Redesigning a minibinder against a Sporomusa ATP-binding protein, one round at a time

Target, the ATP-binding protein from Sporomusa (possibly one domain of it): MSGLFHQGAKLQTFITRFKIYDKEQIPAFREQVRGVLGESDAGLLYVGFNEALNNAIAHSQALNNPVQPILVKLVIIKGKIIIIRIKNQQGGFSGNQLLTAIRTIRGDPFETVVDKESQRGLMLIDAIFDKVCYSRNGREIMMVKRLREKAG
Starting binder, a 68-residue minibinder: PVRLRLSEEGLKIAQEIADDWAEDDDVEPEDAEVSIDGDIVTVINDFLAQKIYNVNELLFGDAEILPN

The predicted pose of the binder on its target:
Amino acid sequence: MSGLFHQGAKLQTFITRFKIYDKEQIPAFREQVRGVLGESDAGLLYVGFNEALNNAIAHSQALNNPVQPILVKLVIIKGKIIIIRIKNQQGGFSGNQLLTAIRTIRGDPFETVVDKESQRGLMLIDAIFDKVCYSRNGREIMMVKRLREKAG
Amino acid sequence: PVRLRLSEEGLKIAQEIADDWAEDDDVEPEDAEVSIDGDIVTVINDFLAQKIYNVNELLFGDAEILPN
Repeated sequence: MSGLFHQGAKLQTFITRFKIYDKEQIPAFREQVRGVLGESDAGLLYVGFNEALNNAIAHSQALNNPVQPILVKLVIIKGKIIIIRIKNQQGGFSGNQLLTAIRTIRGDPFETVVDKESQRGLMLIDAIFDKVCYSRNGREIMMVKRLREKAG
Repeated sequence: PVRLRLSEEGLKIAQEIADDWAEDDDVEPEDAEVSIDGDIVTVINDFLAQKIYNVNELLFGDAEILPN
């Protein structure tokens, strides 16, 4: 277990933080996140999470250099909003530009020769979550979902 | 900086989001700073502002990004 876990107090907020230093941590980390996300949105939140994590792993050099881990933070506010943030500590990816392309009729991928698998993954992420955006330097993705309540 | 108009409950959540943001290992405390004046919060870091907006919009439906 490489994550830092604690629970927020005043807003009934649940907060879980993880640092991933190497590839051996990943299976246990995925299992822990599965425990948090469970069957939320018929399992789609866990699917979307894994797509984003796979993108971060693919773009990260840090898994072979433990000084700069991949950072993951899950927050659930009032049992109604889940926020997932995944950050590489180096590099960068023009994620907001790709999101814009995916969301418009001009989502022609002719310019994204390097990003073919990342494009498909990001399309899935954008379909699963209500809000998806990248930081300005492209190192961090934020994914936000309003959790649906059963039968009112 | 980004300016948001939020509900009373939204302002409370905005402050808590900012406080939590400041606890991240790789965040400069100054970048997590928010300034509240009435129903307007000014947020220096644009990604934090996006988080505050997204959460408030999804919870309450009345968050507004103000023009400069």

Every structure and every outcome here is computed: the changes in binding are predictions, and none has been measured.

What happens if the binder's loop and its second helix change together, through Asp26Gln + Leu58Phe? Predicted affinity falls far below that of the incumbent, the best design so far, which stays in place. In the incumbent, loop residue Asp26 pairs its negative charge with the target's Lys87, while Leu58 on helix 2 nestles against target residues Ile81, Asp130, Lys131 and Val144 and its backbone hydrogen-bonds to Arg146. With both mutations, the model finds no placement it trusts. Gln26 has no charge to offer Lys87 and Phe58 is bulkier than leucine, so either could be to blame.

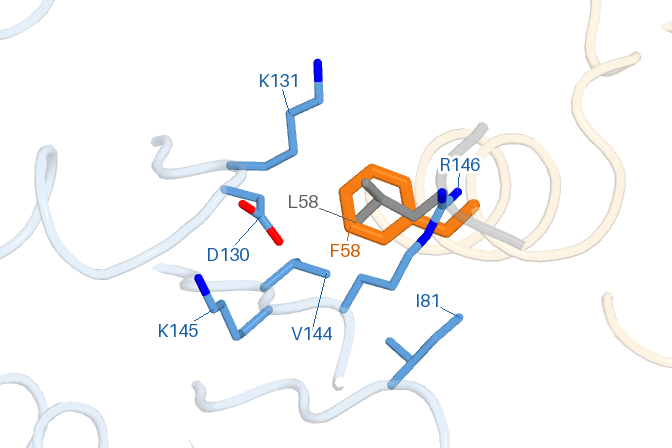
Leu58Phe near target residues Ile81, Asp130, Lys131, Val144 and Arg146, with the old side chain in gray, the new one in orange and the target's residues in blue. These views use one predicted model apiece and draw its polar contacts as dashes; a bond that most other predictions lack is treated as absent in the text.

Can a charged residue on helix 1 give way to a greasy one, Glu16Leu? The variant outperforms the incumbent in silico and replaces it. Glu16 rests against the target's Leu11, whereas Leu16 only grazes Thr13, so its own contacts don't explain the gain. Other binder residues do move: Glu9 forms a salt bridge with the target's Lys78, Ile13 now packs against Ile77, and Asp20 pairs with Arg85 instead of Arg17. Trp21 and Asp24 lose contacts with Arg85 and Arg17 respectively. The benefit may come from this wider rearrangement.

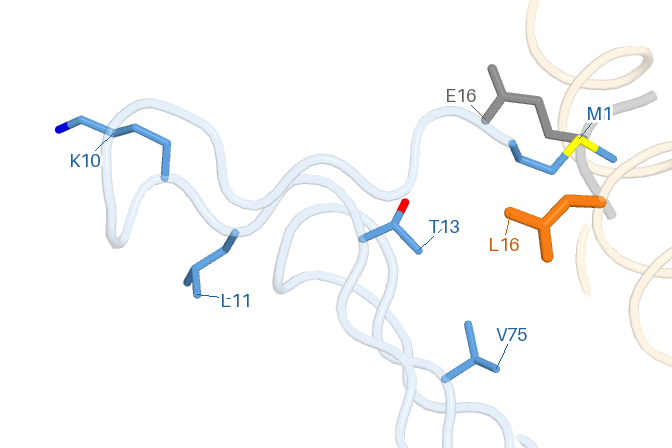
Glu16Leu near target residues Leu11, Thr13 and Val75.

How does the new incumbent take a large aromatic in the loop plus a charge on helix 2, Val27Trp + Leu58Glu? It is far inferior by the score, and the incumbent stays. Val27 hardly meets the target, while Trp27 spreads over target residues Leu71, Lys73, Arg85, Lys87 and Glu140. Glu58 gains a salt bridge with Lys131 and keeps the backbone hydrogen bond to Arg146, but it loses Val144 and sits near the like charge of Asp130. The whole pose shifts too. Negative charge beside Asp130 is a plausible cost, though the pair can't be separated.

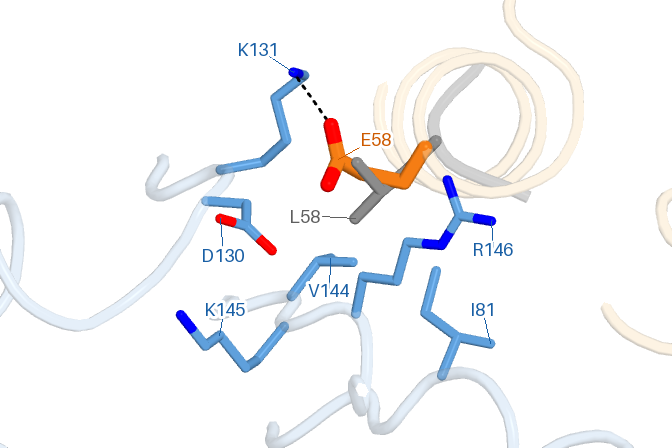
Leu58Glu near target residues Ile81, Asp130, Lys131, Val144 and Arg146.

What do two conservative swaps do, each adding a single carbon: Asp26Glu + Val55Ile? The variant underperforms badly in silico and is dropped. In the incumbent, Asp26 bridges to the target's Lys87, and Val55 on helix 2 packs against Ile83 and Val144. Afterward there is no reliable pose to read contacts from. Since charge and greasiness are both preserved, the extra size at one or both positions is the likeliest suspect.

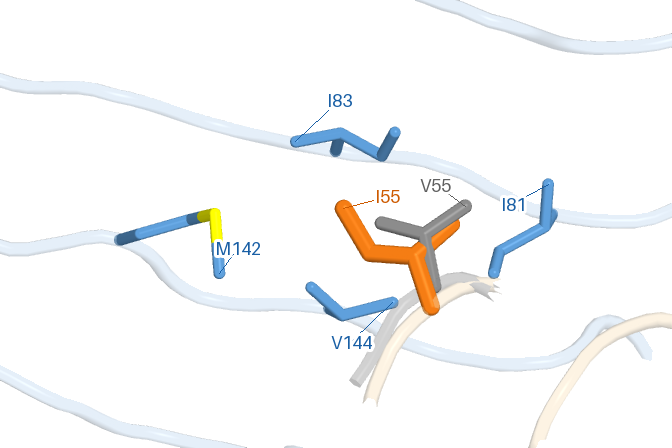
Val55Ile near target residues Ile81, Ile83, Met142 and Val144.

And if the same two positions both become threonine, Asp26Thr + Val55Thr? Predicted affinity again falls by a large margin, so the incumbent holds. Threonine is close to valine in size but brings a polar hydroxyl toward the target's Ile83 and Val144, and at position 26 it removes the charge that faces Lys87. The model can't place this binder with confidence either. Both losses of chemistry are reasonable explanations, and the round doesn't choose between them.

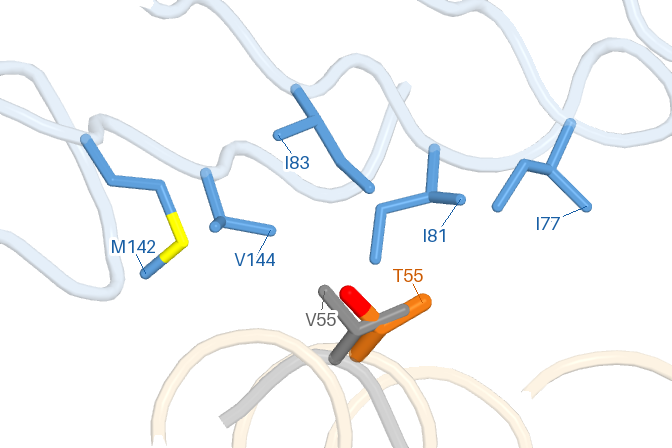
Val55Thr near target residues Ile77, Ile81, Ile83, Met142 and Val144.

Is there room for tyrosines at two quieter positions, Gln15Tyr on helix 1 + Glu57Tyr on helix 2? By the score the result is far inferior, and neither mutation is kept. Gln15 has no lasting contact with the target, and Glu57 only brushes Lys131. The variant yields no dependable pose, and such sparse starting contacts don't explain so large a drop.

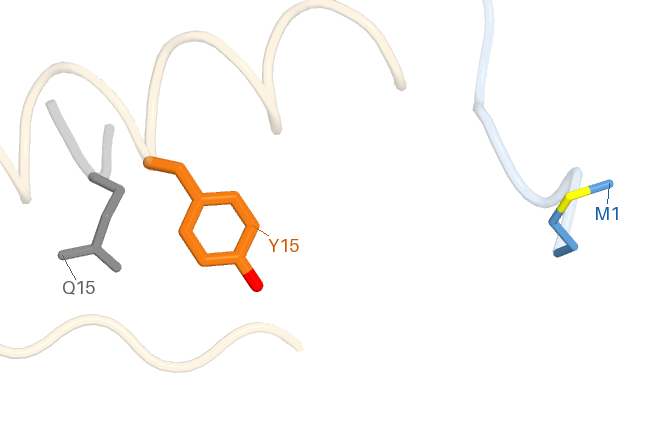
Gln15Tyr near target residue Met1.

What about a less polar side chain and a small swap on helix 2, Gln50Met + Asn56Thr? This pair outperforms the incumbent in silico and becomes the new one. Residue 50 packs against the target's Cys133 both before and after, and residue 56 has no steady contact in either design. Nearby, Val55 picks up packing on Met142. Methionine may simply suit the surroundings of Cys133 better than polar glutamine does, but Thr56 could share the credit.

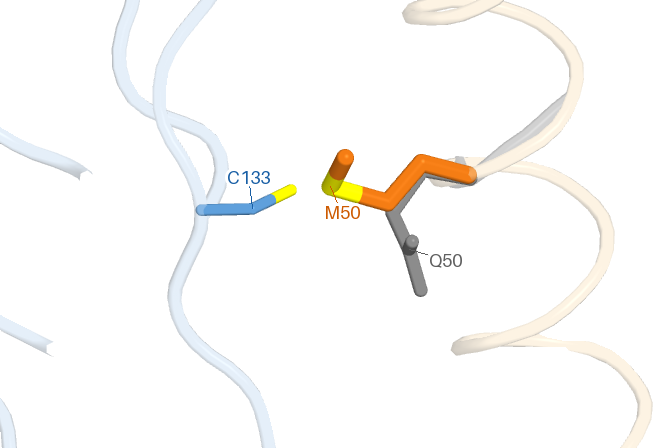
Gln50Met near target residue Cys133.

Can helix 1 manage with a smaller ring and one charge fewer, Trp21His + Glu23Gln? Predicted affinity falls, and the incumbent remains. Trp21 hydrogen-bonds to the target's Glu140, but His21 makes no steady contact. Glu23 forms salt bridges with Arg17 and Lys73, which the neutral Gln23 merely skims. A new backbone hydrogen bond from Leu59 to Arg146 doesn't make up the difference. Losing a negative charge opposite two positive residues probably hurts, alongside the lost tryptophan contact.

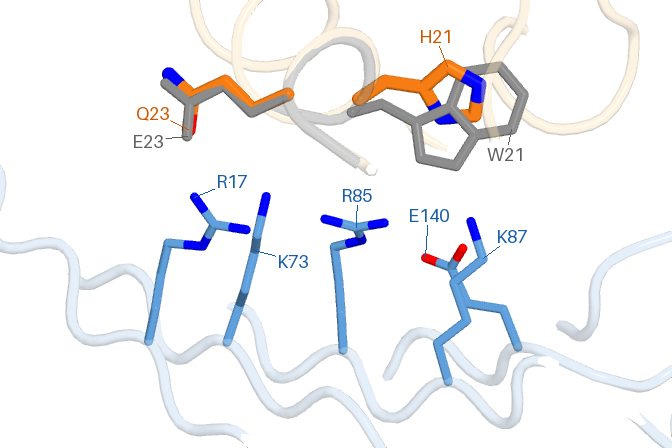
Trp21His and Glu23Gln near target residues Arg17, Lys73, Arg85, Lys87 and Glu140.

What if bulk is taken from one end of helix 2 and added at the other, Phe47Val + Leu59Trp? The variant is far inferior by the score and goes no further. Phe47 covers target residues Cys133, Tyr134, Ser135 and Glu140, while Leu59 packs against Ile81. No trustworthy pose emerges from the change. Valine is too small to cover what phenylalanine does, and tryptophan may be too large beside Ile81; the two effects remain tangled.

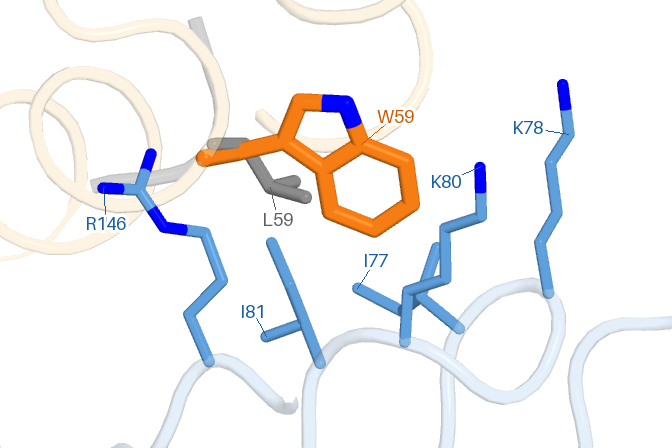
Leu59Trp near target residues Ile77, Lys78, Lys80, Ile81 and Arg146.

Does the binder tolerate small polar residues in the loop and on helix 2, Asp25Thr + Val55Ser? It underperforms by a wide margin in silico, leaving the incumbent in place. Asp25 bridges to the target's Lys19, and Val55 packs against Ile83, Met142 and Val144. The model loses its confident pose. Serine is smaller and more polar than valine, a poor match for those greasy neighbors, while Thr25 can't replace the lost charge.

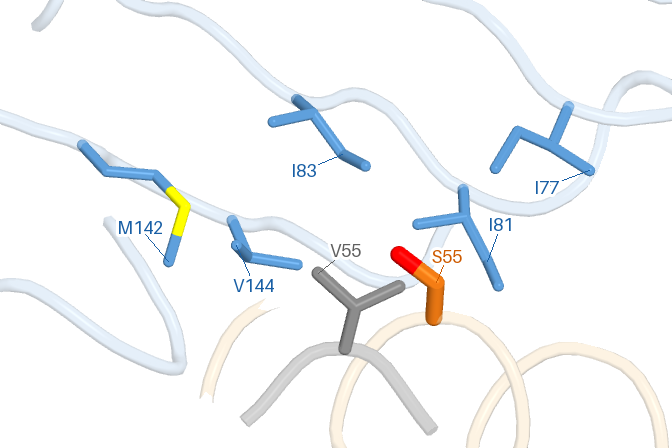
Val55Ser near target residues Ile77, Ile81, Ile83, Met142 and Val144.

How do two neighboring leucines fare when both turn polar, Leu58Glu + Leu59Gln? Predicted affinity drops sharply, and the leucines stay. Leu58 contacts the target's Ile81, Asp130, Lys131, Val144 and Arg146, and Leu59 also packs on Ile81. The variant has no pose worth trusting. Swapping two greasy side chains for polar ones around Ile81 is a likely cause, though the share of each is unknown.

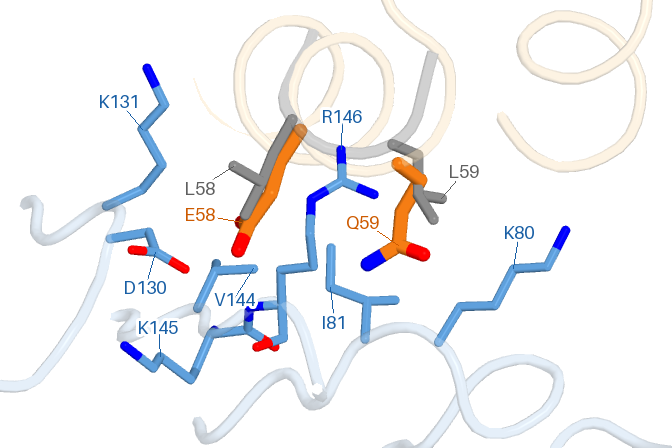
Leu58Glu and Leu59Gln, laid onto the earlier design's pose, near target residues Lys80, Ile81, Asp130, Lys131 and Val144.

Could a ring on helix 2 reach more of the target, Asn54Phe? The variant is inferior by the score, so Asn54 stays. Locally, contact grows: Asn54 packs on the target's Lys131, and Phe54 adds Cys133 and Val144. Elsewhere, Ile13 loses Ile77, Asp20 trades Arg85 for Arg17, and Trp21 gives up its hydrogen bond to Glu140 while packing on Arg85. The extra bulk may cost more across the interface than it earns on the spot.

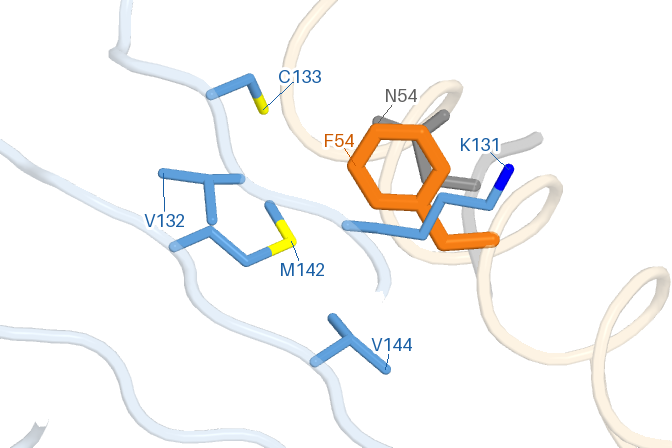
Asn54Phe near target residues Lys131, Cys133, Met142 and Val144.

What does an aromatic do at the loop's Asp26 when nothing else changes, Asp26Phe? Predicted affinity falls a long way, and the incumbent survives. Phe26 packs against the target's Leu71, Arg85 and Lys87 and adds a backbone hydrogen bond to Lys87, but the salt bridge with Lys87 is gone. Glu23 also loses its bridge to Lys73. More contact doesn't compensate here, perhaps because this strongly positive patch favors a negative charge.

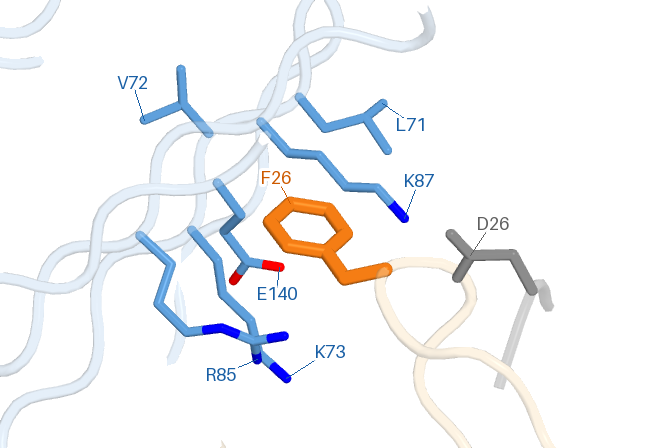
Asp26Phe, with the old binder laid onto the new pose, near target residues Leu71, Lys73, Arg85, Lys87 and Glu140.

What if one negative charge is removed from helix 1 and another placed on helix 2, Asp20Ser + Lys51Glu? The double mutant is superior by the score and takes over as incumbent. Asp20 forms salt bridges with the target's Lys73 and Arg85; Ser20 keeps a hydrogen bond to Lys73 through its side chain, and its backbone bonds to Arg17 and Lys73. Lys51 bridges to Glu140 but crowds the like charge of Arg85, whereas Glu51 bridges to Arg85 and packs on Ile83 and Met142. Turning that repulsion into attraction is a sensible explanation, although Ser20 may contribute.

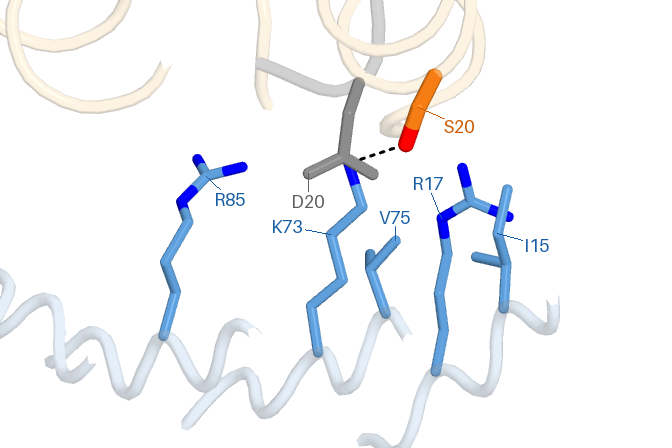
Asp20Ser near target residues Arg17, Lys73 and Arg85.

Would a large aromatic do better at the newly changed position, Glu51Trp? It underperforms heavily in silico and is rejected. Trp51 still packs against the target's Ile83 and Met142 and now against Arg85 as well, but the salt bridge to Arg85 disappears. Asp24 loses its bridge to Arg17, too. Surface coverage seems a poor substitute for negative charge at this spot.

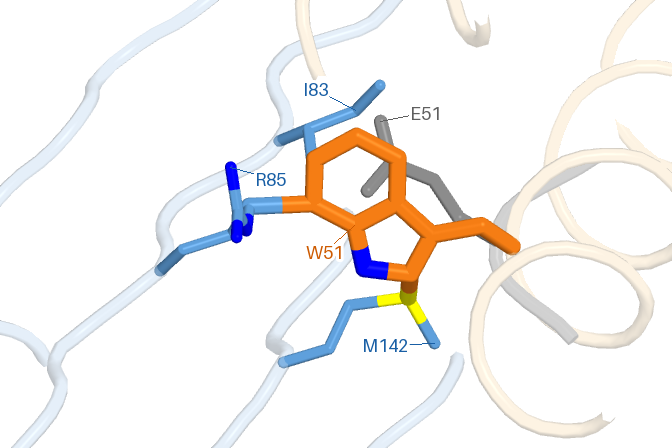
Glu51Trp near target residues Ile83, Arg85 and Met142.

And if the charge at that position is reversed, Glu51Arg? Predicted affinity falls far again, and Glu51 stays. The incumbent's salt bridge with the target's Arg85 can't form with arginine, and the model no longer gives a confident pose. Repulsion between like charges is the natural inference.

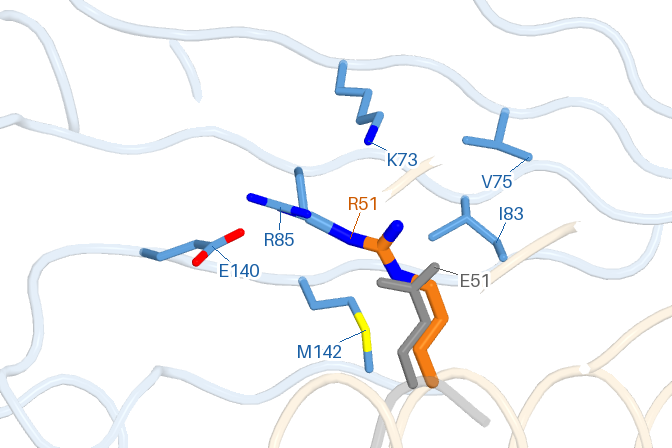
Glu51Arg near target residues Lys73, Ile83, Arg85, Glu140 and Met142.

Does a ring with a hydroxyl suit position 54, Asn54Tyr? The score is essentially unchanged, so the incumbent is retained. Tyr54 packs against the target's Lys131, Cys133, Met142 and Val144, where Asn54 reaches only Lys131, and Leu59 gains packing on Lys80. The contacts don't explain why this wider reach brings no predicted benefit.

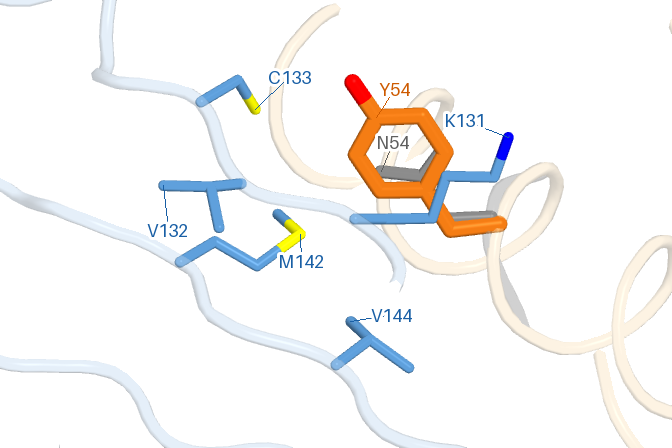
Asn54Tyr near target residues Lys131, Cys133, Met142 and Val144.

What follows from trimming helix 1 and removing a charge from helix 2, Ile17Val + Asp46Leu? Predicted affinity stays about level, and neither mutation is adopted. Ile17 lightly touches the target's Ile77 and Ile83, and Val17 has no steady contact. Asp46 bridges to Arg136, which Leu46 only brushes. That salt bridge may add little, unless the two mutations offset each other.

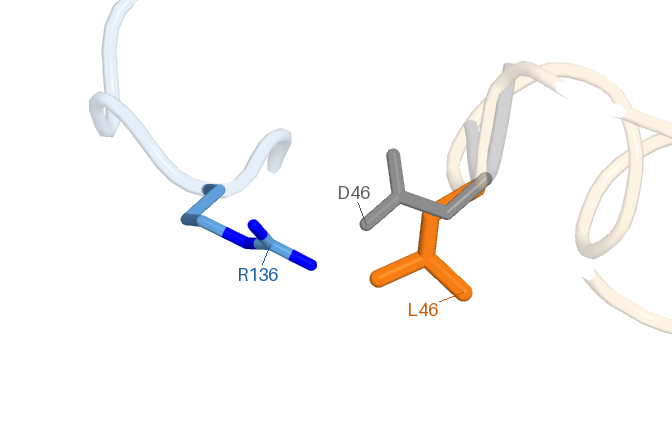
Asp46Leu near target residue Arg136.

The overall best is therefore the incumbent carrying Glu16Leu, Asp20Ser, Gln50Met, Lys51Glu and Asn56Thr, predicted to be far better than the start: PVRLRLSEEGLKIAQLIADSWAEDDDVEPEDAEVSIDGDIVTVINDFLAMEIYNVTELLFGDAEILPN

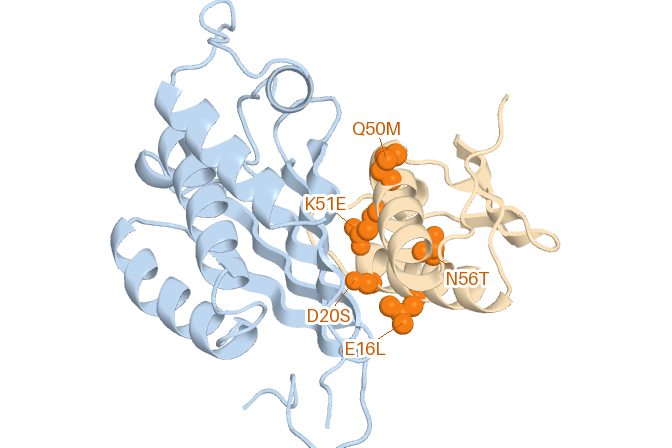
The whole final complex, with the target in pale blue, the binder in pale orange and the side chains that differ from the start as orange spheres.

What does this target want from a binder? The predictions favor a greasy face on helix 2, set against the target's Ile81, Ile83, Cys133, Met142 and Val144. Phe47, Val55, Leu58 and Leu59 supply it, and every replacement tried there scores far worse. Val55 looks demanding, since larger Ile and more polar Thr and Ser all fail, but each of these residues was only ever changed alongside another, so the lesson is strong for the face and weaker for any single position.

Around that face, the predictions favor negative charge toward the target's many lysines and arginines. Position 51 is clearest: Glu facing Arg85 is favored, while Trp and Arg each fail alone. Asp26, opposite Lys87, is also best left alone; Phe fails there by itself, and Gln, Glu and Thr fail in pairs. Asp25 and Glu23 point the same way, less certainly. More negative charge isn't always better, though: Ser20 belongs to an improved pair, and Leu16 improves the score by itself.

Finally, the predictions advise against adding bulk just to gain contacts. Phe54 and Phe26 both touch more of the target and score worse, and Tyr54 merely breaks even.